Scientist: The target is a DinB-like domain-containing protein from Actinomycetota, possibly a single domain of it: MSTNSHDRDLRQARLAYVAAVRRLDAAMDHFGAADVPLDPGPGSDPKPWTAHHLAAMREVTEAFVDVFNRRRTWDGMRRDWRPQH

The starting binder is an antibody Fv: VH: DVQLQESGPSLVKPSQTLSLTCSVTGDSITSSNWSWIRKFPGNRLEYMGFVHLSGGTLYNPSLKSRISITRDTSKNQYYLDLNSVTTEDTATYYCANLRDGYWGQGTLVTVSA VL: DIVLTQSPATLSVTPGNSVSLSCRASQSIFERLHWYQQKSHESPRLLIKYVDILNSGIPSRFSGSGSGTDFTLSINSVETEDFGMYFCQQKWFGLRTFGGGTKLEIK

Structure prediction before any mutation:
């Protein structure tokens, strides 16, 4: 295993993870601004979610899963790495 | 270059509404999210809320029922309204694009009888 | 609510020395941690985004590290223009919170 090849793969895994985190950020902003009915407080009935609210939450969920998957890949590469000295 | 500039009164009386304008040049306000942040005496920063590029808004729960953020796309401006102010609302108010790190100069608003 | 706790509250340093500033999150924030500098009478300036990505135009003596809940801003060889306030910032479902700040001052 080449040190240069492993270093390149590690950088690519890090970049993929950061890109997933940036996508999660955008999805969370969109969901936060979508006026999703949350806890209505005491004495109020919960309002139903629209298709728009559900789509925004699906974006968050998918981005979150991607973040976990990319983090697992990146962490795995760091744990298995041993520089040749 | 994107530039932001706050404008509005520097003195507001308790129970009144604090109204500020942020004028944006160098980018369209419909292409990004735009925030209001304030800094209290003692250097504590508080995020107040934003308007999303889609037109939706999100507010800090500590300010809900008192805060409104709106925009006028034809003037390329967005606005802060904070109702029923008290002396605890005395702060320097900033408009910002936090994604790209652009901030206005800030405007000190004093709430005093 | 996610709370960001910065330490120390004040850090005195002689120019030329290196420093590290700590930010701790009350729960994992998936490396969505950013650092701002604010000098007296200036607006906050974004230094570092996503833990360790230097913002455009920021000198390379600034660097960031950390993961999960524990994050560090490092300034290698502090210069006189570096004195001021430093804030960490995170975002959760659109709501941002700032840490209480660290004041970096001349020793």
């Amino acid at each position: 295993m080449s040190t240069n090849s492993h270093d390149r793969d590690l950088r690519q895994a890090r970049l993929a993870y950061v890109a997933a985190v940036r996508r999660l950020d955008a999805a969370m902003d969109h969901f936060g601004a979508a006026d999703v009915p949350l806890d209505p407080g005491p004495g109020s009935d919960p309002k139903p979610w629209t298709a728009h609210h559900l789509a925004a939450m699906r974006e968050v969920t998918e981005a979150f899963v991607d973040v976990f998957n990319r983090r697992r890949t990146w962490d795995g590469m760091r744990r298995d790495w041993r520089p040749q000295h | 270059d994107v530039q932001l500039q706050e404008s509005g009164p520097s003195l507001v009386k308790p129970s009144q509404t604090l109204s500020l304008t942020c004028s944006v040049t160098g980018d369209s306000i419909t292409s990004s999210n735009w925030s209001w942040i304030r800094k209290f005496p003692g250097n504590r920063l508080e995020y107040m809320g934003f308007v999303h590029l889609s037109g939706g808004t999100l507010y800090n729960p500590s300010l809900k029922s008192r805060i409104s953020i709106t925009r006028d796309t034809s003037k390329n401006q967005y606005y802060l309204d904070l109702n029923s102010v008290t002396t605890e609302d005395t702060a320097t108010y900033y408009c910002a694009n936090l994604r790209d790190g652009y901030w206005g100069q800030g405007t000190l608003v004093t709430v005093s009888a | 609510d996610i709370v960001l706790t910065q330490s120390p509250a004040t850090l005195s340093v002689t120019p030329g020395n290196s420093v590290s500033l700590s930010c701790r999150a009350s729960q994992s924030i998936f490396e969505r941690l950013h650092w701002y500098q604010q000098k007296s009478h200036e607006s906050p300036r974004l230094l570092i985004k996503y833990v360790d990505i230097l913002n455009s135009g920021i000198p390379s003596r600034f660097s960031g590290s950390g993961s999960g809940t524990d994050f560090t801003l490092s300034i290698n060889s502090v210069e006189t223009e570096d004195f001021g306030m430093y804030f960490c910032q995170q975002k959760w479902f659109g709501l941002r919170t700032f840490g209480g700040g660290t004041k970096l001052e001349i020793k």

Where do the two meet?

Colleague: On a helical surface of the target. Structures and binding effects alike come only from computation, with nothing measured. Numbering runs sequentially along each chain instead of following an antibody scheme, and binder residues always carry VH or VL.

At the start, VL W92 and VL F93 cover a hydrophobic patch around target M28, while VL Y50 lies across target V21, R22 and D25. Target D29 takes a hydrogen bond from VH N33 and salt bridges from VL K91 and VL R96. CDR-H2 rests against the target from D29 to A33.

Scientist: What does VL D52E, in CDR-L2, do?

Colleague: It ranks about the same, so the starting design remains the running best. The aspartate pairs with target R14, whereas the longer glutamate pairs with target R71 and R78 and leans on W74. Meanwhile, VL E31 stops packing against target Y17, and VL R32 against target V21. The gains and losses may cancel.

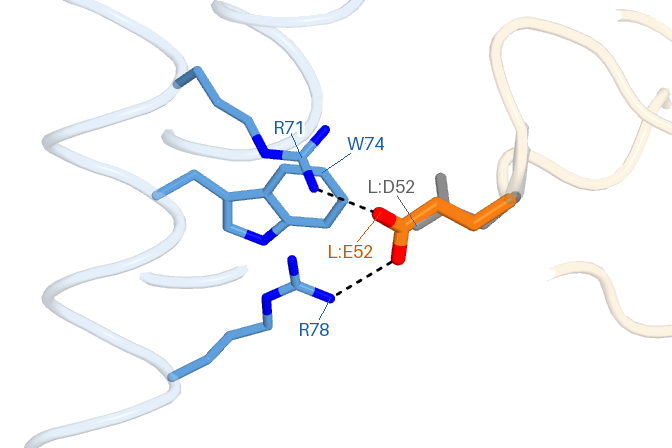
VL D52E is shown near target R71, W74 and R78, with the old binder laid onto the new pose, the old side chain gray, the new one orange and target residues blue. The close-ups each come from a single predicted structure, whose polar contacts are dashed; the text counts only contacts that most of the models share.

Scientist: And VH G56E, in CDR-H2?

Colleague: That is predicted to diminish binding, and the glycine stays. Glycine only grazes target A33. Glutamate presses against target A33 and H52 and hydrogen-bonds to that histidine. However, VH H52 loses its packing with target D29, and VL W92 with target F64. Making room for the side chain may disturb the fit elsewhere.

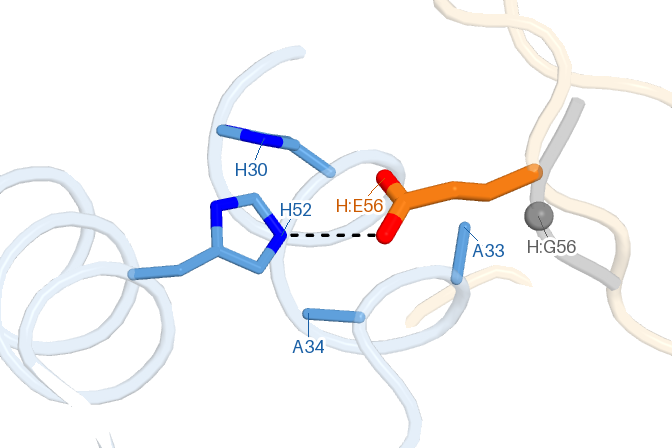
VH G56E is shown beside target H30, A33, A34 and H52.

Scientist: How does VL E31P, in CDR-L1, fare?

Colleague: It is predicted to boost binding and becomes the running best. The glutamate packs against target Y17, hydrogen-bonds to it and forms a salt bridge with target R71. Proline merely brushes target Y17, V21 and V67, so its own contacts don't explain the gain.

Its surroundings shift too. VL D52 switches from target R14 to R71, VL R32 trades target V21 for M28, VL F30 leaves target F64, and VH R99 comes near target R22. Proline restricts the backbone, so it may favor a loop shape that seats the binder better.

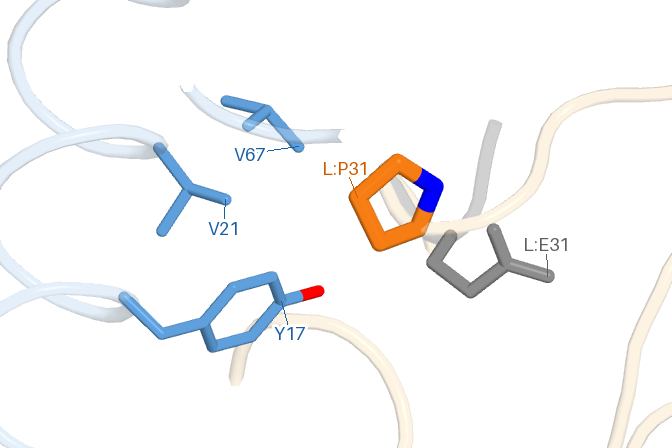
VL E31P is shown with target Y17, V21 and V67, the old binder overlaid on the new pose.

Scientist: With that proline in place, what about its neighbor, VL R32F?

Colleague: Predicted affinity increases, and the running best now carries both changes. The arginine rests against target M28 alone, while phenylalanine spans target L24, D25 and M28. VL P31 also settles onto target V21, and VL K91 packs against target D29. A flat, nonpolar ring probably suits the leucine and methionine surface better than a flexible, charged side chain does.

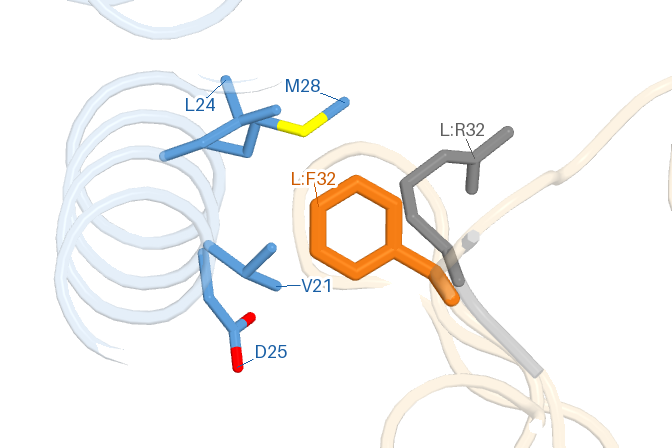
VL R32F is shown against target V21, L24, D25 and M28.

Scientist: What happens with VL K49S, in the framework?

Colleague: It is predicted to be harmless but brings no gain, so it isn't kept. The lysine sits near target R22, another positive charge, and serine makes no lasting contact with the target. Since removing the charge changes little, any repulsion there is probably weak.

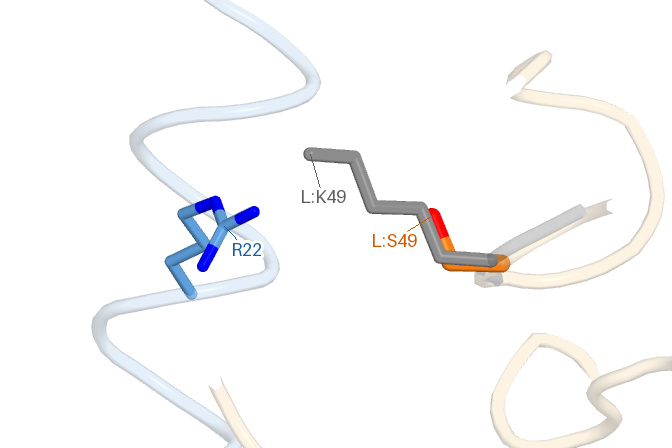
VL K49S is shown near target R22.

Scientist: What about VL K91G, in CDR-L3?

Colleague: The design ranks about level with the running best, which keeps its lysine. That lysine packs against target D25 and D29, forms salt bridges with both, and hydrogen-bonds to the D25 backbone. Glycine gives all of this up, although VH R99 gains a backbone hydrogen bond to target R22 and VL F32 reaches target V21. Those gains may compensate, or the salt bridges may barely repay the cost of taking charges out of water.

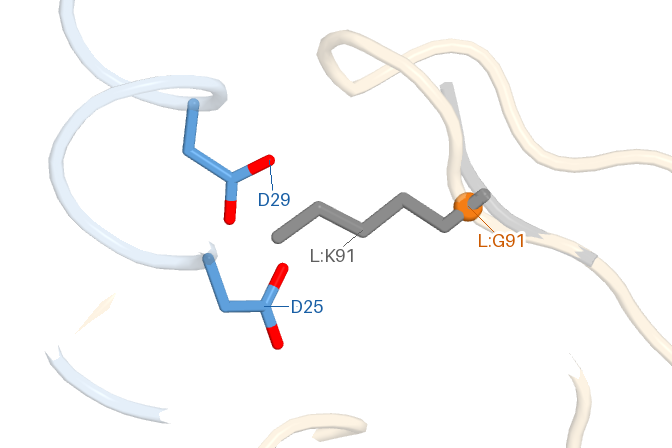
VL K91G is shown with target D25 and D29.

Scientist: How does VL Y50R, in CDR-L2, compare?

Colleague: It is predicted to bind worse and is dropped. Tyrosine covers target V21, R22 and D25 and hydrogen-bonds to D25. Arginine keeps none of that and puts a positive charge near target R22. VH D100 also loses the salt bridge it makes with target R22 in the running best. VL F32 picks up target V21, and VH R99 and VL K49 no longer sit close to target R22, but this apparently doesn't make up for the losses.

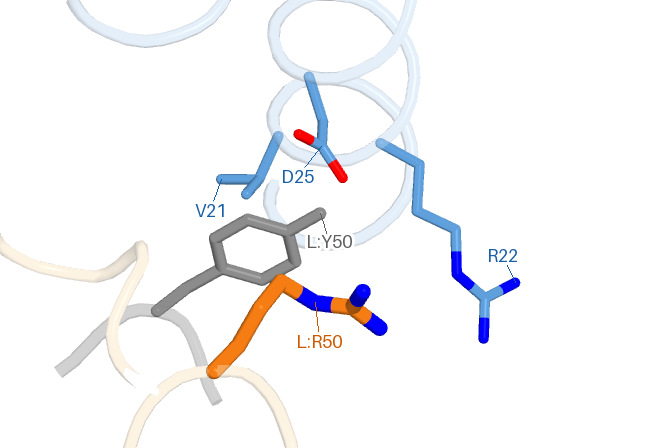
VL Y50R is shown beside target V21, R22 and D25.

Scientist: And VL N55D, further along that loop?

Colleague: Predicted affinity is essentially unchanged, and the asparagine stays. Neither side chain holds a contact with the target, so the added charge presumably has little to act on.

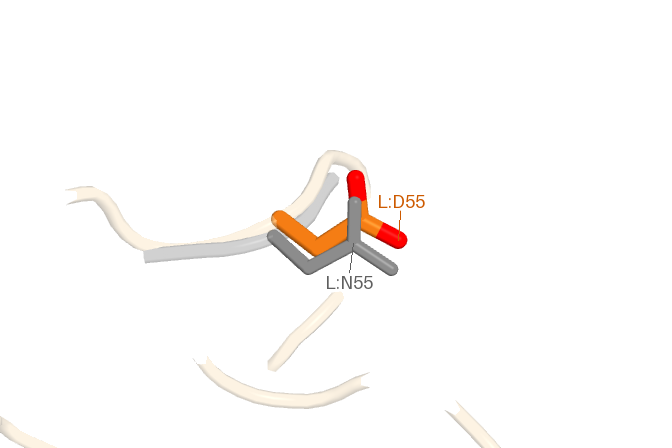
VL N55D is shown with no target residue close enough to draw.

Scientist: What does VL Y50V do?

Colleague: It ranks worse, so tyrosine remains. Valine still touches target V21, but loses the packing with R22 and D25 and has no hydroxyl for the hydrogen bond. Packing also disappears between VL P31 and target V21, and between VL K91 and target D29. Together with the arginine result, this suggests that the site favors a broad ring with a polar tip, though neither design separates the ring's role from the hydroxyl's.

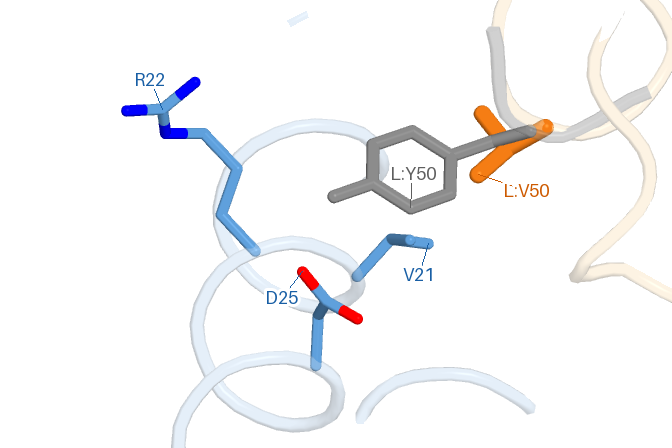
VL Y50V is shown with target V21, R22 and D25.

Scientist: What about VL K49R, back in the framework?

Colleague: It is predicted to be neutral and isn't adopted. Like lysine, arginine places a positive charge near target R22. With lysine, serine and arginine all ranking alike, this position seems to contribute little.

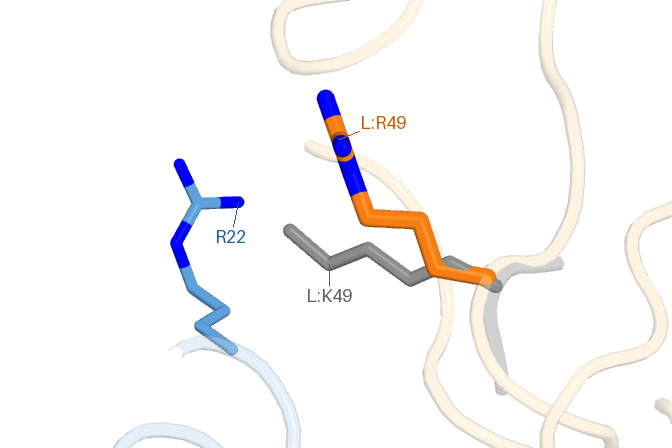
VL K49R is shown next to target R22.

Scientist: In CDR-H3, how does VH D100E fare?

Colleague: It is predicted to bind about as well, leaving the running best as it is. Either acid forms a salt bridge with target R22, and with glutamate present, VH R99 adds a hydrogen bond to that residue's backbone. The pairing seems to accommodate the extra length without benefiting from it.

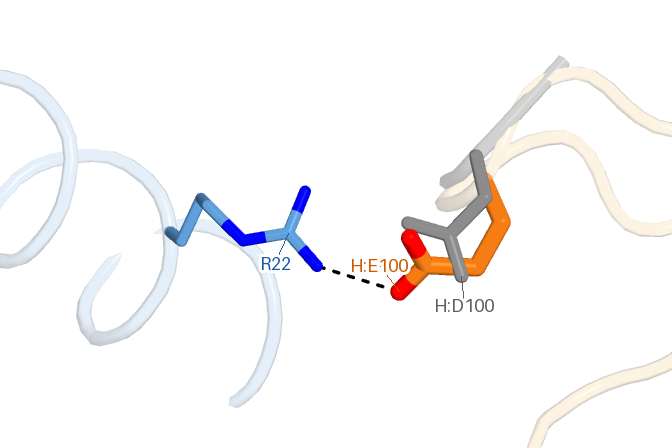
VH D100E is shown with target R22.

Scientist: And the adjacent change, VH R99K?

Colleague: The ranking hardly moves, so arginine is retained. Both side chains lie against target R22 despite sharing its charge. The swap preserves the packing and any repulsion, which probably explains the similar result.

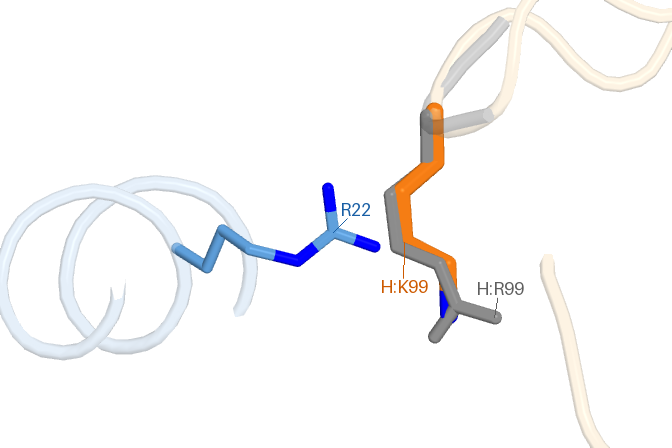
VH R99K is shown beside target R22.

Scientist: What comes of VL F30L, in CDR-L1?

Colleague: It is predicted to be harmless, with no benefit to carry forward. In the running best, the phenylalanine only skims target Y17 and R71, and leucine has no persistent target contact. There appears to be little to lose here.

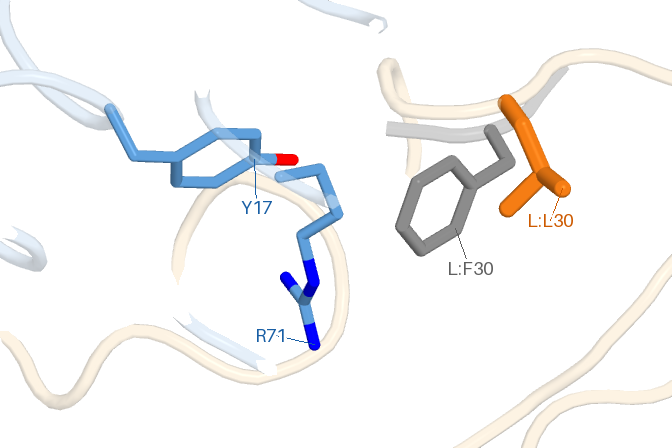
VL F30L is shown near target Y17 and R71.

Scientist: How about VH H52Y, in CDR-H2?

Colleague: Predicted affinity stays about the same, and histidine is kept. It sits against target D29, H30 and A33, while tyrosine holds D29 and A33 but lets go of H30. Either ring seems to cover this part of the helix adequately.

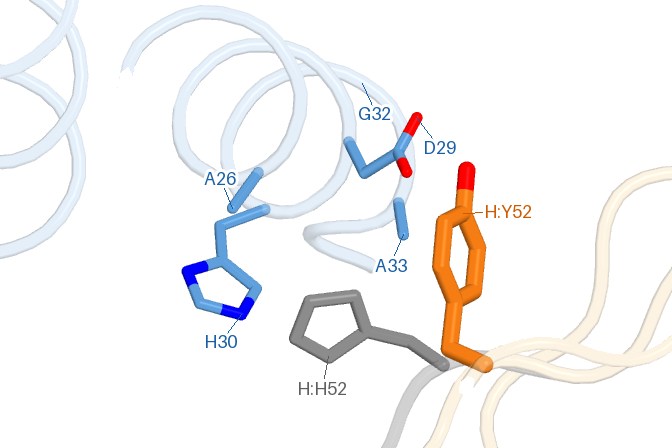
VH H52Y is shown with target A26, D29, H30, G32 and A33.

Scientist: What does VL F93Y do in CDR-L3?

Colleague: It ranks alongside the running best without replacing it. Phenylalanine nestles among target M28, F31, M57 and V60, and tyrosine keeps all of those but M57. The shared ring probably does the work on this hydrophobic patch, with the hydroxyl merely tolerated.

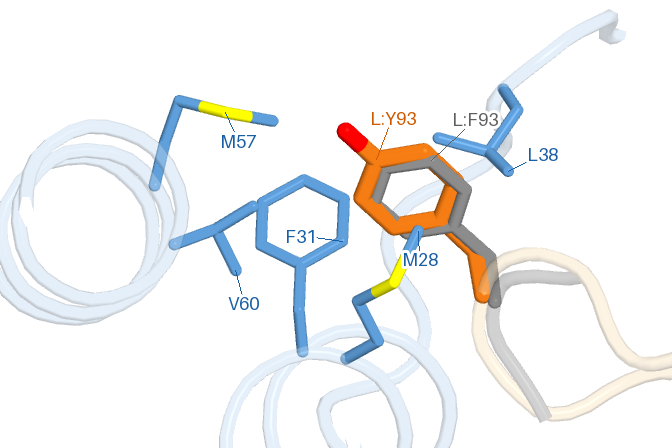
VL F93Y is shown among target M28, F31, L38, M57 and V60.

Scientist: And VH D100W, in CDR-H3?

Colleague: It is predicted neither to boost nor to diminish binding, so aspartate stays. Tryptophan replaces the salt bridge to target R22 with packing against the same residue, and VL I53 gains contact with target R14. Aromatic rings can sit favorably against arginine, so one kind of interaction may be standing in for another.

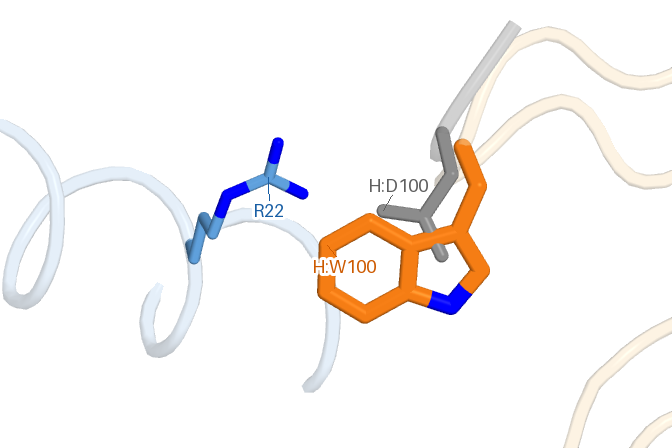
VH D100W is shown against target R22.

Scientist: Which design is best overall?

Colleague: The one carrying VL E31P and VL R32F: VH: DVQLQESGPSLVKPSQTLSLTCSVTGDSITSSNWSWIRKFPGNRLEYMGFVHLSGGTLYNPSLKSRISITRDTSKNQYYLDLNSVTTEDTATYYCANLRDGYWGQGTLVTVSA VL: DIVLTQSPATLSVTPGNSVSLSCRASQSIFPFLHWYQQKSHESPRLLIKYVDILNSGIPSRFSGSGSGTDFTLSINSVETEDFGMYFCQQKWFGLRTFGGGTKLEIK

It ranks better than the start. Its predicted interface is moderately confident, and whether it really binds is unknown.

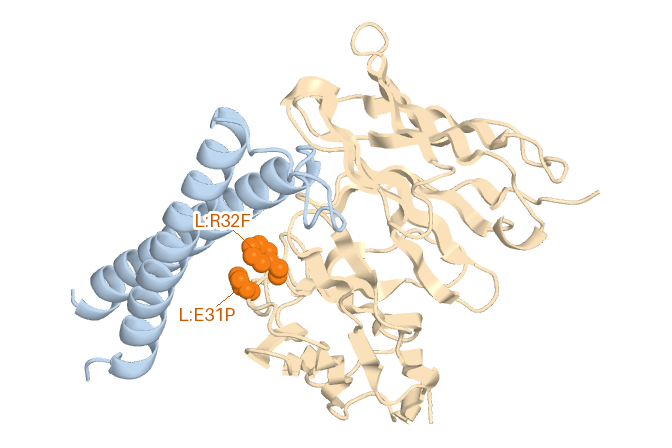
The whole final complex is shown with the target pale blue, the binder pale orange and the side chains from VL E31P and VL R32F as orange spheres.

Scientist: So what does this target want from a binder?

Colleague: The predictions favor aromatic side chains along the target helix from V21 to M28. The clearest cases are tyrosine at VL 50, hydrogen-bonded to target D25, and phenylalanine at VL 32, over target L24 and M28. Beside it, they favor proline over glutamate at VL 31, possibly for loop shape.

VL W92 and VL F93 extend the hydrophobic cover, with tyrosine also acceptable at VL 93, as it is at VH 52. VH N33 and VL R96 supply polar partners for target D29, though they, like VL W92, are never varied, so their importance is untested.

Individual salt bridges seem less decisive, since those of VL K91 and VH D100 can each go at little predicted cost, and removing the like charge at VL 49 brings no gain. The predictions argue against replacing VL Y50 with arginine or a small hydrophobic residue such as valine, and against putting glutamate in place of VH G56, even though it makes new contacts.